Engineer: This site poses a mixed problem. Greasy and aromatic side chains sit right beside lysines and arginines, so a binder has to bury hydrophobic surface and answer positive charge within a small footprint. What is the target, and where do we begin?

Analyst: The target is pyridoxine/pyridoxamine 5'-phosphate oxidase from Alteromonadales, an enzyme that makes the active form of vitamin B6; the chain shown may be a single domain of it. Everything here, structures and binding outcomes alike, is computed from predicted interfaces, and none of it has been measured.

Engineer: Then here are the two chains, the second being a 73-residue minibinder.

Target: MSKLSDIRREYTLGGLHKEDLPGDPIELFSKWMEQARDSEVLSDPTAMSVATVDADGQPFQRIVLLKRFDKGGFVFFTNLESRKSQQIAINSKVSLLFPWHSLERQVAITGEAEPLSTAEVMKYFITRPKESQIAAWVSKQSSKISARQALESKFAEMKAKFSQGEVPLPKFWGGYIVKPTSIEFWQGGEHRLHDRFLYSKENSGWDISRLAP

Starting binder: VTPDELFQAFLDVIDATGIDDDELGRRLEDVLEAPDIHDFFFHLYLVANQIAPPSNPAGQRFRALYKQWRREN

The predicted pose of the binder on its target:
């Protein structure tokens, strides 16, 4: 029997039962993230879609990596000049989706994105700019170099950051914390029997509802 | 797995697929905007999946090395 088949059987035989759910959805998310990592069937379990909305109500989405989560929310980093950052500045309502399809799981989060302070971003990036490394950030420059040359230059920049921890954070990079108002957990079952539970934020905690499949 | 080994494996994907420079450039937007090496390699992984069919040996090697590197880092 395949490793993936064994993992699915483990998850679906017990099901997802309301009486077994923690009161705090972050605890369930943490358990599911740990299981996703341990399963090794996902390319990167922290990969999530972030949906944002423009001034006309048009949704946009893209994949980013979740950097941190706790009871305060879900953190990702991005270029502050990006479309997603411009849209968040106009409308802070966002949606996150973790498509853990190989595990027949999905987590959908709605909430509001708040910018992280410079101090909070700097804790993740423990560096100050150097002039030579600033020049290496020429990715904003409209120069006539090949895509391969741009890629090799970017790798050199990322390798230096990884090796030394001192590669400068560009001024236009920042982070957001998404403070959830709802979190939906979806667990696939055998023969299209699905468990869906919605955590909805309350004044003093979370309300848990079972949703129709 | 080191960053150099993983990056070289991606360059091998480029060579094996013969993707032209303009098409590569269009696919590298998120790679070139990556804030750290984890985002950088994750987006390279996505590009490799787009340009190398599952049967391509360079693509298979890169994907395996990426999964190993992620577990180690």
């Amino acid at each position: 029997m395949s490793k993936l088949s064994d993992i699915r059987r483990e998850y679906t035989l017990g099901g997802l039962h309301k009486e077994d759910l923690p009161g705090d959805p972050i605890e369930l998310f943490s358990k599911w993230m740990e299981q996703a990592r341990d399963s090794e069937v996902l390319s990167d379990p922290t990969a999530m879609s972030v949906a944002t909305v423009d001034a006309d109500g048009q949704p946009f989405q893209r994949i980013v990596l979740l950097k941190r989560f706790d009871k305060g929310g879900f953190v990702f980093f991005t270029n502050l000049e990006s479309r997603k950052s411009q849209q968040i500045a106009i409308n802070s309502k966002v949606s996150l989706l973790f498509p853990w399809h190989s595990l027949e799981r999905q987590v959908a989060i709605t909430g509001e994105a708040e910018p992280l302070s410079t101090a909070e971003v700097m804790k993740y990036f423990i560096t100050r700019p150097k002039e030579s490394q600033i020049a290496a950030w020429v990715s904003k420059q409209s120069s006539k170099i090949s895509a391969r040359q741009a890629l090799e230059s970017k790798f050199a920049e990322m390798k230096a950051k990884f090796s030394q921890g001192e590669v400068p954070l560009p001024k236009f990079w920042g982070g957001y914390i998404v403070k959830p108002t709802s979190i939906e957990f979806w667990q696939g079952g055998e023969h299209r029997l699905h468990d869906r539970f919605l955590y909805s934020k309350e004044n003093s905690g979370w309300d848990i509802s079972r949703l129709a499949p | 797995v080191t960053p150099d080994e993983l990056f070289q494996a991606f360059l091998d994907v480029i060579d094996a697929t013969g993707i032209d420079d303009d098409e590569l450039g269009r696919r590298l937007e998120d790679v070139l905007e990556a804030p750290d090496i984890h985002d950088f390699f994750f987006h390279l992984y996505l590009v490799a999946n787009q340009i190398a069919p599952p049967s391509n040996p360079a693509g298979q090697r890169f994907r395996a090395l990426y999964k190993q590197w992620r577990r180690e880092n």

Analyst: In the starting model, binder helices 1, 2 and 3 cover a target helix carrying A147, R148, L151, K154, F155 and M158. Binder helix 3 also reaches target strand residues such as I63, L65 and K67, and helix 4 touches the loop at S43 and D44.

Engineer: First change: F7→Y, on binder helix 1. F7 packs against target L151, E152 and F155. Is the swap harmful or helpful to the complex?

Analyst: Neither; it is predicted to be roughly neutral, so F7 stays. Y7 still packs on L151 and F155 but leaves E152. Elsewhere, binder D4 no longer packs on K159, while binder E33 picks up N79 and W173. The likely reason for so small an effect is that tyrosine keeps the aromatic ring and adds only a hydroxyl.

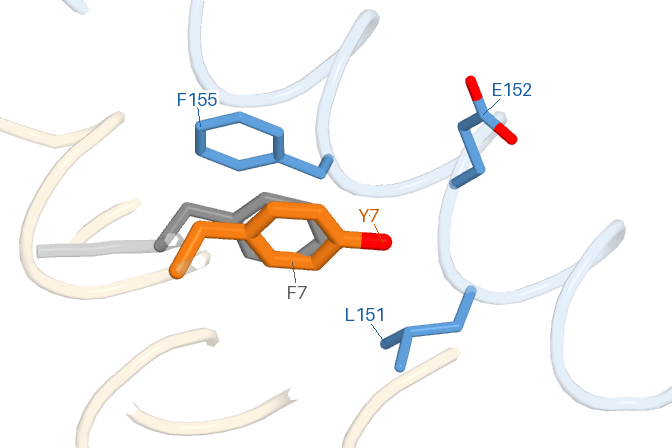
Binder F7→Y, with the old side chain in gray, the new one in orange and target residues L151, E152 and F155 in blue. Here and below, any dashes link polar atoms that lie close in one sampled model; the discussion ignores those that don't recur across predictions.

Engineer: Next, D39→E on helix 3. D39 packs on target L65 and forms a salt bridge with K67. Could one extra carbon cost the binder some of its grip?

Analyst: No, the predicted grip tightens, and E39 is carried forward. It keeps both the L65 packing and the K67 salt bridge, and its side chain adds a hydrogen bond to the backbone of L65. The charge is the same in both, so the gain probably comes from the longer reach.

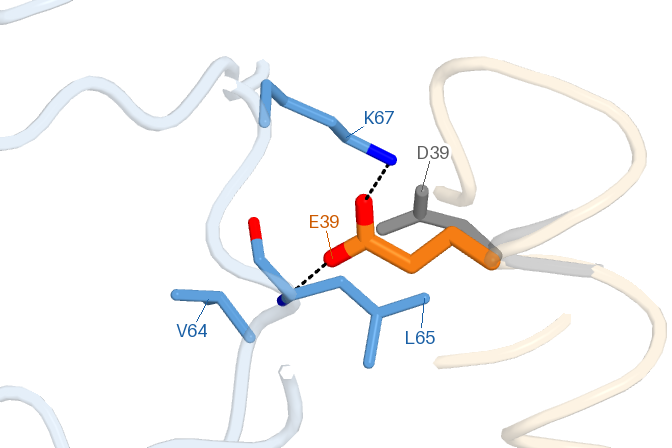
Binder D39→E beside target V64, L65 and K67.

Engineer: Back to helix 1 for P3→W. P3 packs on target F155 and F162. Keep, cut or indifferent?

Analyst: Indifferent; predicted binding is flat, and P3 remains. W3 holds F155 and F162 and adds K159, but contacts slip elsewhere: binder D21 loses a hydrogen bond to the backbone of R148, I37 leaves F162 and F41 leaves F155. Those losses may offset what the larger ring gains.

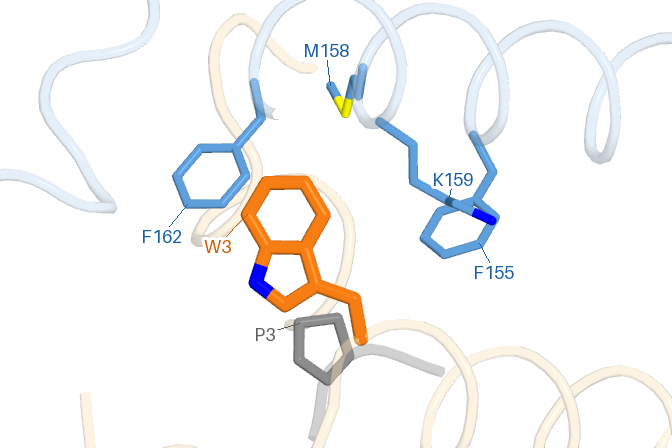
Binder P3→W near target F155, M158, K159 and F162.

Engineer: L32→I, at the end of helix 2. L32 packs on target A150 and K154, and its backbone hydrogen-bonds to K154. What does the change do to affinity?

Analyst: Nothing meaningful; affinity is expected to hold steady, and L32 stays. I32 keeps the old contacts, backbone bond included, and also packs on I134, W137 and V138. The longer contact list brings no predicted benefit. The two side chains are equally greasy and similar in size, which may be why the outcome barely moves.

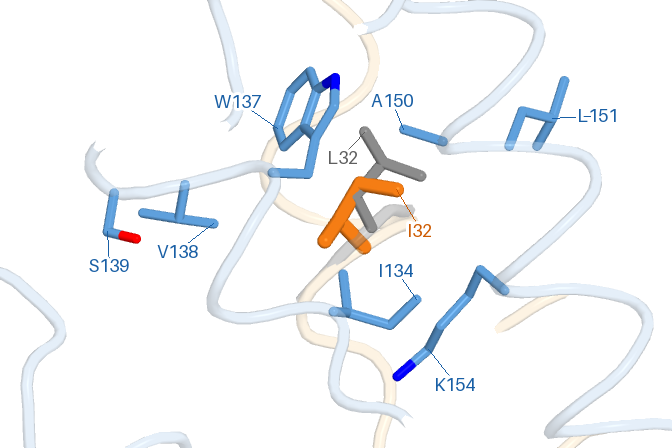
Binder L32→I with target I134, W137, V138, S139, A150, L151 and K154.

Engineer: Now P35→L, in the loop between helices 2 and 3. In the best design so far, P35 packs against target F77, F125 and W173. Helpful or harmful?

Analyst: Harmful, by prediction, so P35 stays. L35 still packs on F77 and W173 but swaps F125 for P170. It is just as greasy, so hydrophobicity alone doesn't account for the drop. Proline's compact, rigid ring may simply suit this aromatic pocket better than a flexible chain.

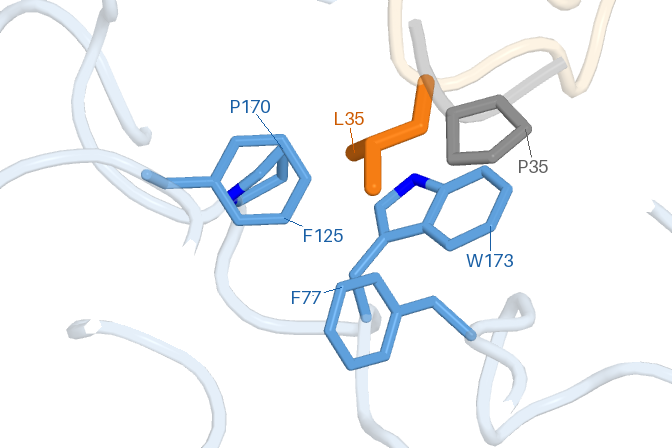
Binder P35→L near target F77, F125, P170 and W173.

Engineer: Position 39 again, this time E39→L. The glutamate holds the L65 backbone and K67. Could leucine cost some grip?

Analyst: Yes, the grip is predicted to loosen, and E39 stays. L39 has no steady contact with the target at all: the hydrogen bond, the packing on L65 and the salt bridge all go. Leucine has no charge to offer K67, which is probably the heart of the loss.

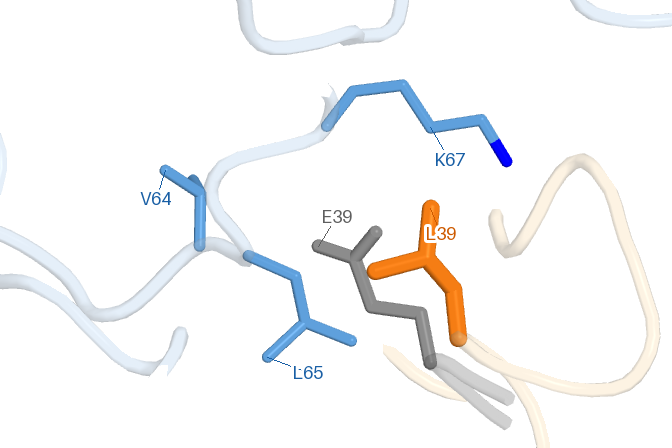
Binder E39→L beside target V64, L65 and K67.

Engineer: Two changes together: A34→Y in the loop and F40→E on helix 3. A34's backbone hydrogen-bonds to target K154, and F40 packs on L151, K154, F155 and M158. Keep, cut or indifferent?

Analyst: Cut; binding is predicted to worsen, and both original residues stay. The model can't place either new side chain with confidence, so there are no new contacts to interpret. An acid where F40 met mostly greasy residues is a plausible problem, as is the bulk of Y34, but the round can't separate them.

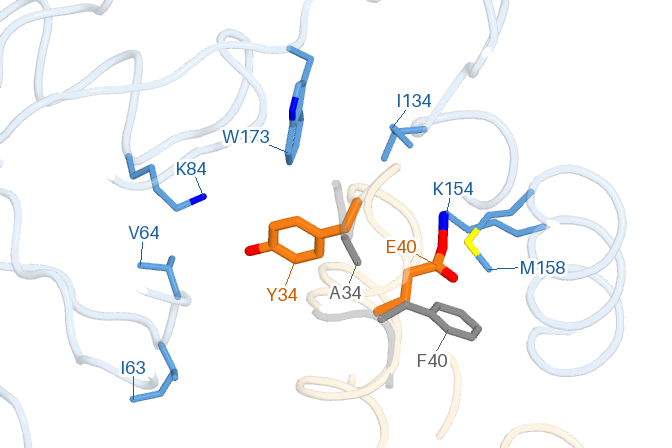
Binder A34→Y and F40→E, with target I63, V64, K84, I134, K154, M158 and W173.

Engineer: Another pair: D15→Q on helix 1 and H38→W on helix 3. D15 makes a salt bridge with target R148, while H38 only grazes L65 and F162. What happens to affinity?

Analyst: Nothing meaningful is predicted; affinity holds steady and neither change is kept. Q15 loses the salt bridge and finds no steady contact, while W38 now packs on F162. A lost charge pair and a gained aromatic contact may balance out, though the round can't show each one's share.

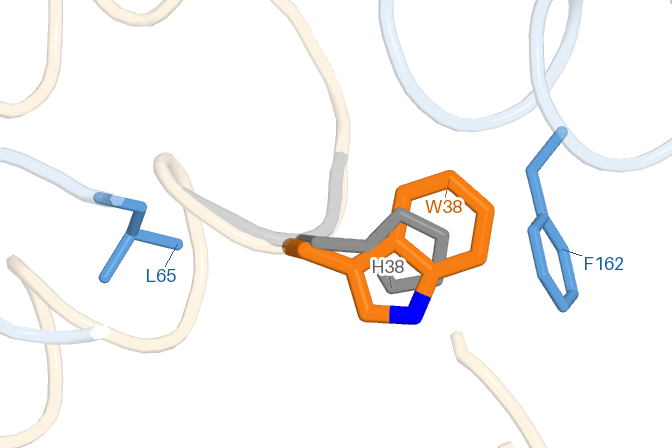
Binder H38→W near target L65 and F162.

Engineer: P3→E on helix 1 together with R71→H on helix 4. P3 packs on target F155 and F162; R71 makes only slight contact with target E40. Helpful or harmful to the complex?

Analyst: Helpful, by prediction, and both changes are carried forward. E3 still packs on F155 and F162, and H71 now packs on E40. An acid at position 3 also brings negative charge toward basic K159, which may help. Still, the two changes arrive together, so neither can claim the gain.

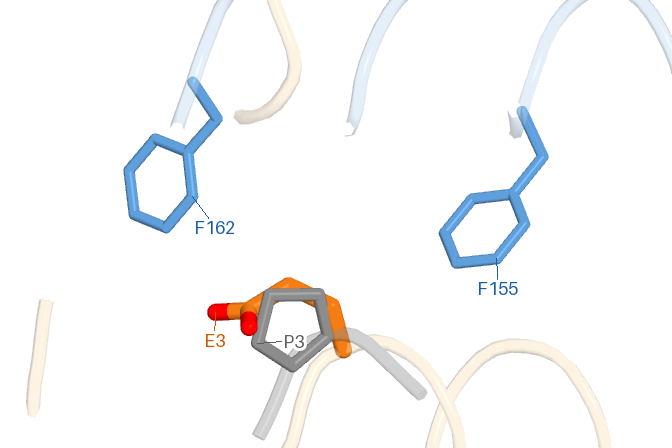
Binder P3→E with target F155 and F162.

Engineer: R70→M, also on helix 4. In the best design so far, R70 has a salt bridge with target D44. Could losing that charge cost some grip?

Analyst: No, the grip is predicted to tighten, and M70 is carried forward. That is surprising on contacts alone: the salt bridge disappears and M70 just brushes S43 and D44. Binder D30, on helix 2, does gain packing on R62, but that is thin evidence. The contacts don't really explain this result.

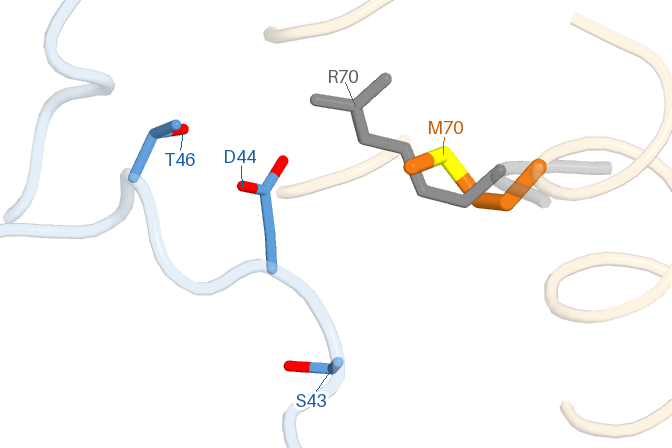
Binder R70→M near target S43, D44 and T46.

Engineer: A34→S in the loop, paired with I37→L at the start of helix 3. Position 34 gives a backbone hydrogen bond to target K154, and I37 packs on M158. Your call: keep, cut or indifferent?

Analyst: Keep; binding is predicted to improve, and both changes are carried forward. S34 preserves the backbone bond, and L37 packs on F155 as well as M158. Leucine's different branching may let it reach both greasy residues, but the pair was tried as one, so the credit stays shared.

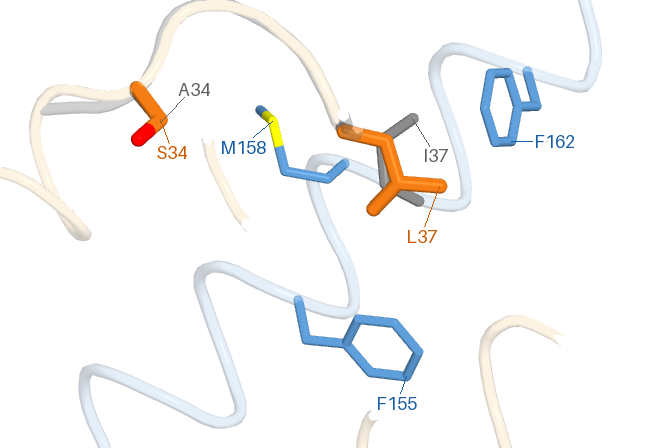
Binder A34→S and I37→L, with target F155, M158 and F162.

Engineer: Position 3 once more: E3→F. In the best design so far, E3 packs on target F155. What does phenylalanine do to affinity?

Analyst: It is predicted to lower it, by a large margin, so E3 stays. Yet F3 gains contacts, packing on E131 and I134 as well as F155, and binder D4 now packs on K159. More contact clearly isn't enough here. Losing a negative charge near K159 may matter, but the contacts don't account for so big a fall.

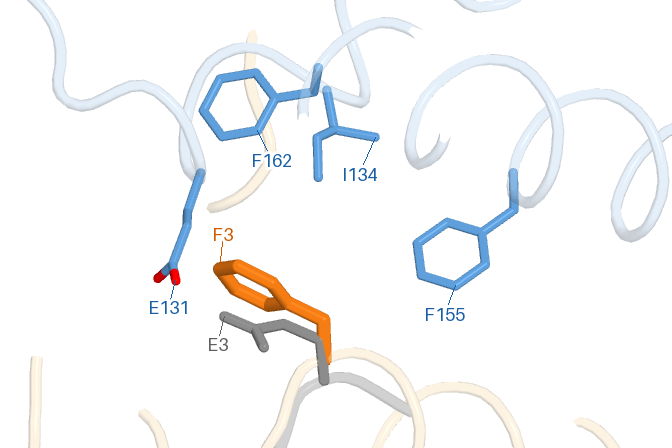
Binder E3→F near target E131, I134, F155 and F162.

Engineer: L24→Q on helix 2 and F41→Q on helix 3, together. L24 packs on target A147 and F41 on F155. Helpful or harmful?

Analyst: Harmful, by prediction; L24 and F41 both stay. Q24 hardly meets A147 and R148, and Q41 has no steady contact. Binder D21 and L28 also lose their packing on A147, and F42 loses I63. Polar side chains probably make poor substitutes at these greasy contacts, though the round doesn't show which one hurts more.

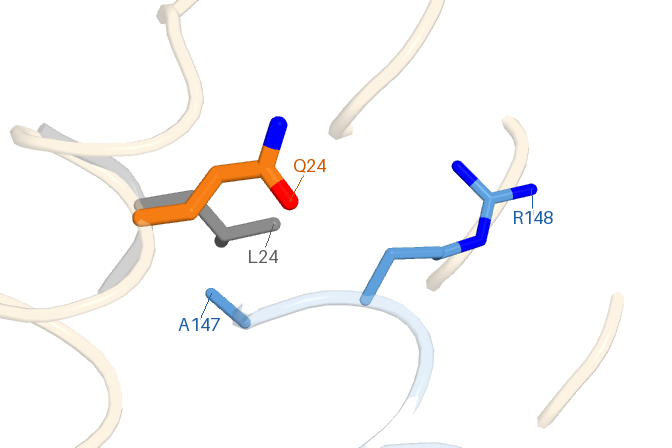
Binder L24→Q beside target A147 and R148.

Engineer: L11→W on helix 1. L11 packs on target R148. Could the much larger ring cost some grip?

Analyst: Yes, the grip is predicted to loosen, and L11 stays. W11 keeps R148 and adds L151. Around it, D15 loses its salt bridge with R148 while D21 gains one, and I19 adds a backbone hydrogen bond to R148. On paper that looks like a fair trade, so the contacts don't explain the drop; tryptophan's bulk may be a poor fit.

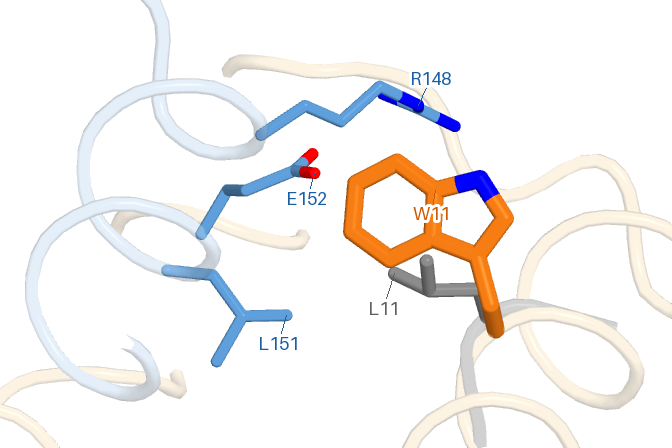
Binder L11→W with target R148, L151 and E152.

Engineer: P35→D in the loop and L37→I on helix 3, as a pair. P35 packs on target F77 and W173, L37 on F155 and M158. Keep, cut or indifferent?

Analyst: Cut; binding is predicted to be far worse, and both residues stay. Neither new side chain can be placed with confidence. Putting a charged aspartate where proline met two aromatic rings is a likely liability, but L37 changes in the same round, so the blame can't be assigned.

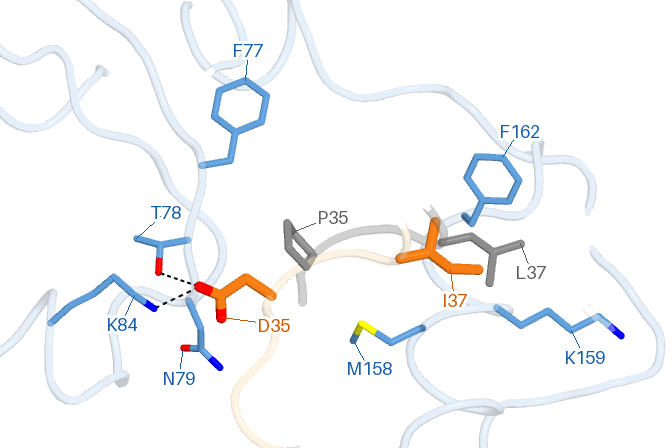
Binder P35→D and L37→I near target F77, T78, N79, K84, M158, K159 and F162.

Engineer: So which design stands at the end?

Analyst: The one carrying D39→E, P3→E, R71→H, R70→M, A34→S and I37→L. It is predicted to be far better than the start.

Final binder: VTEDELFQAFLDVIDATGIDDDELGRRLEDVLESPDLHEFFFHLYLVANQIAPPSNPAGQRFRALYKQWMHEN

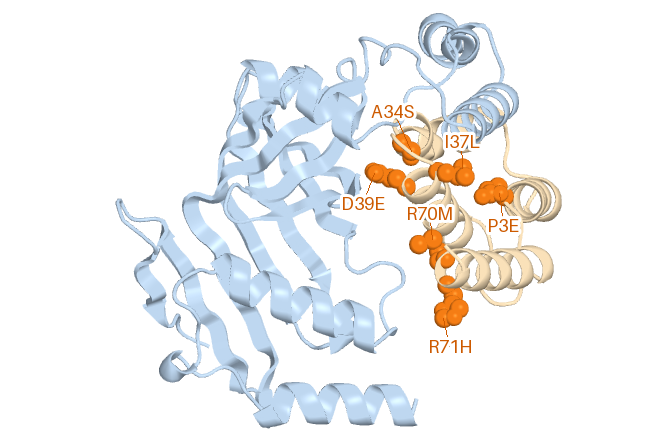
The whole final complex, target in pale blue and binder in pale orange, with the side chains that differ from the start shown as orange spheres.

Engineer: What does this target want from a binder, then?

Analyst: The predictions favor a greasy core with acids around it. In the final model, F7, F10, L28, L37, F40 and F41 gather around target L151, F155 and M158, while F42 reaches A47, I63 and L65. Polar or charged swaps at 24, 40 and 41 came only in losing pairs, so hydrophobic residues look safest there, without proof for each position.

Position 39 gives the clearest lesson. It wants an acid with reach: glutamate is predicted to beat aspartate, and leucine loses the contacts with L65 and K67. Position 35 favors proline; leucine was worse on its own, and aspartate fared badly in a pair. At position 3, glutamate is strongly preferred to phenylalanine, while tryptophan was no better than the original proline.

Position 11 favors leucine over bulky tryptophan. Methionine at 70 is predicted to beat arginine, for reasons the contacts don't show. Serine at 34, leucine at 37 and histidine at 71 came in winning pairs, so their separate value is open. Positions 7 and 32 tolerate close relatives.

What to avoid is giving up the acid that meets K67, putting polar groups into the greasy core, or adding bulk just to collect contacts. Several changes here gained contacts without any predicted gain in binding.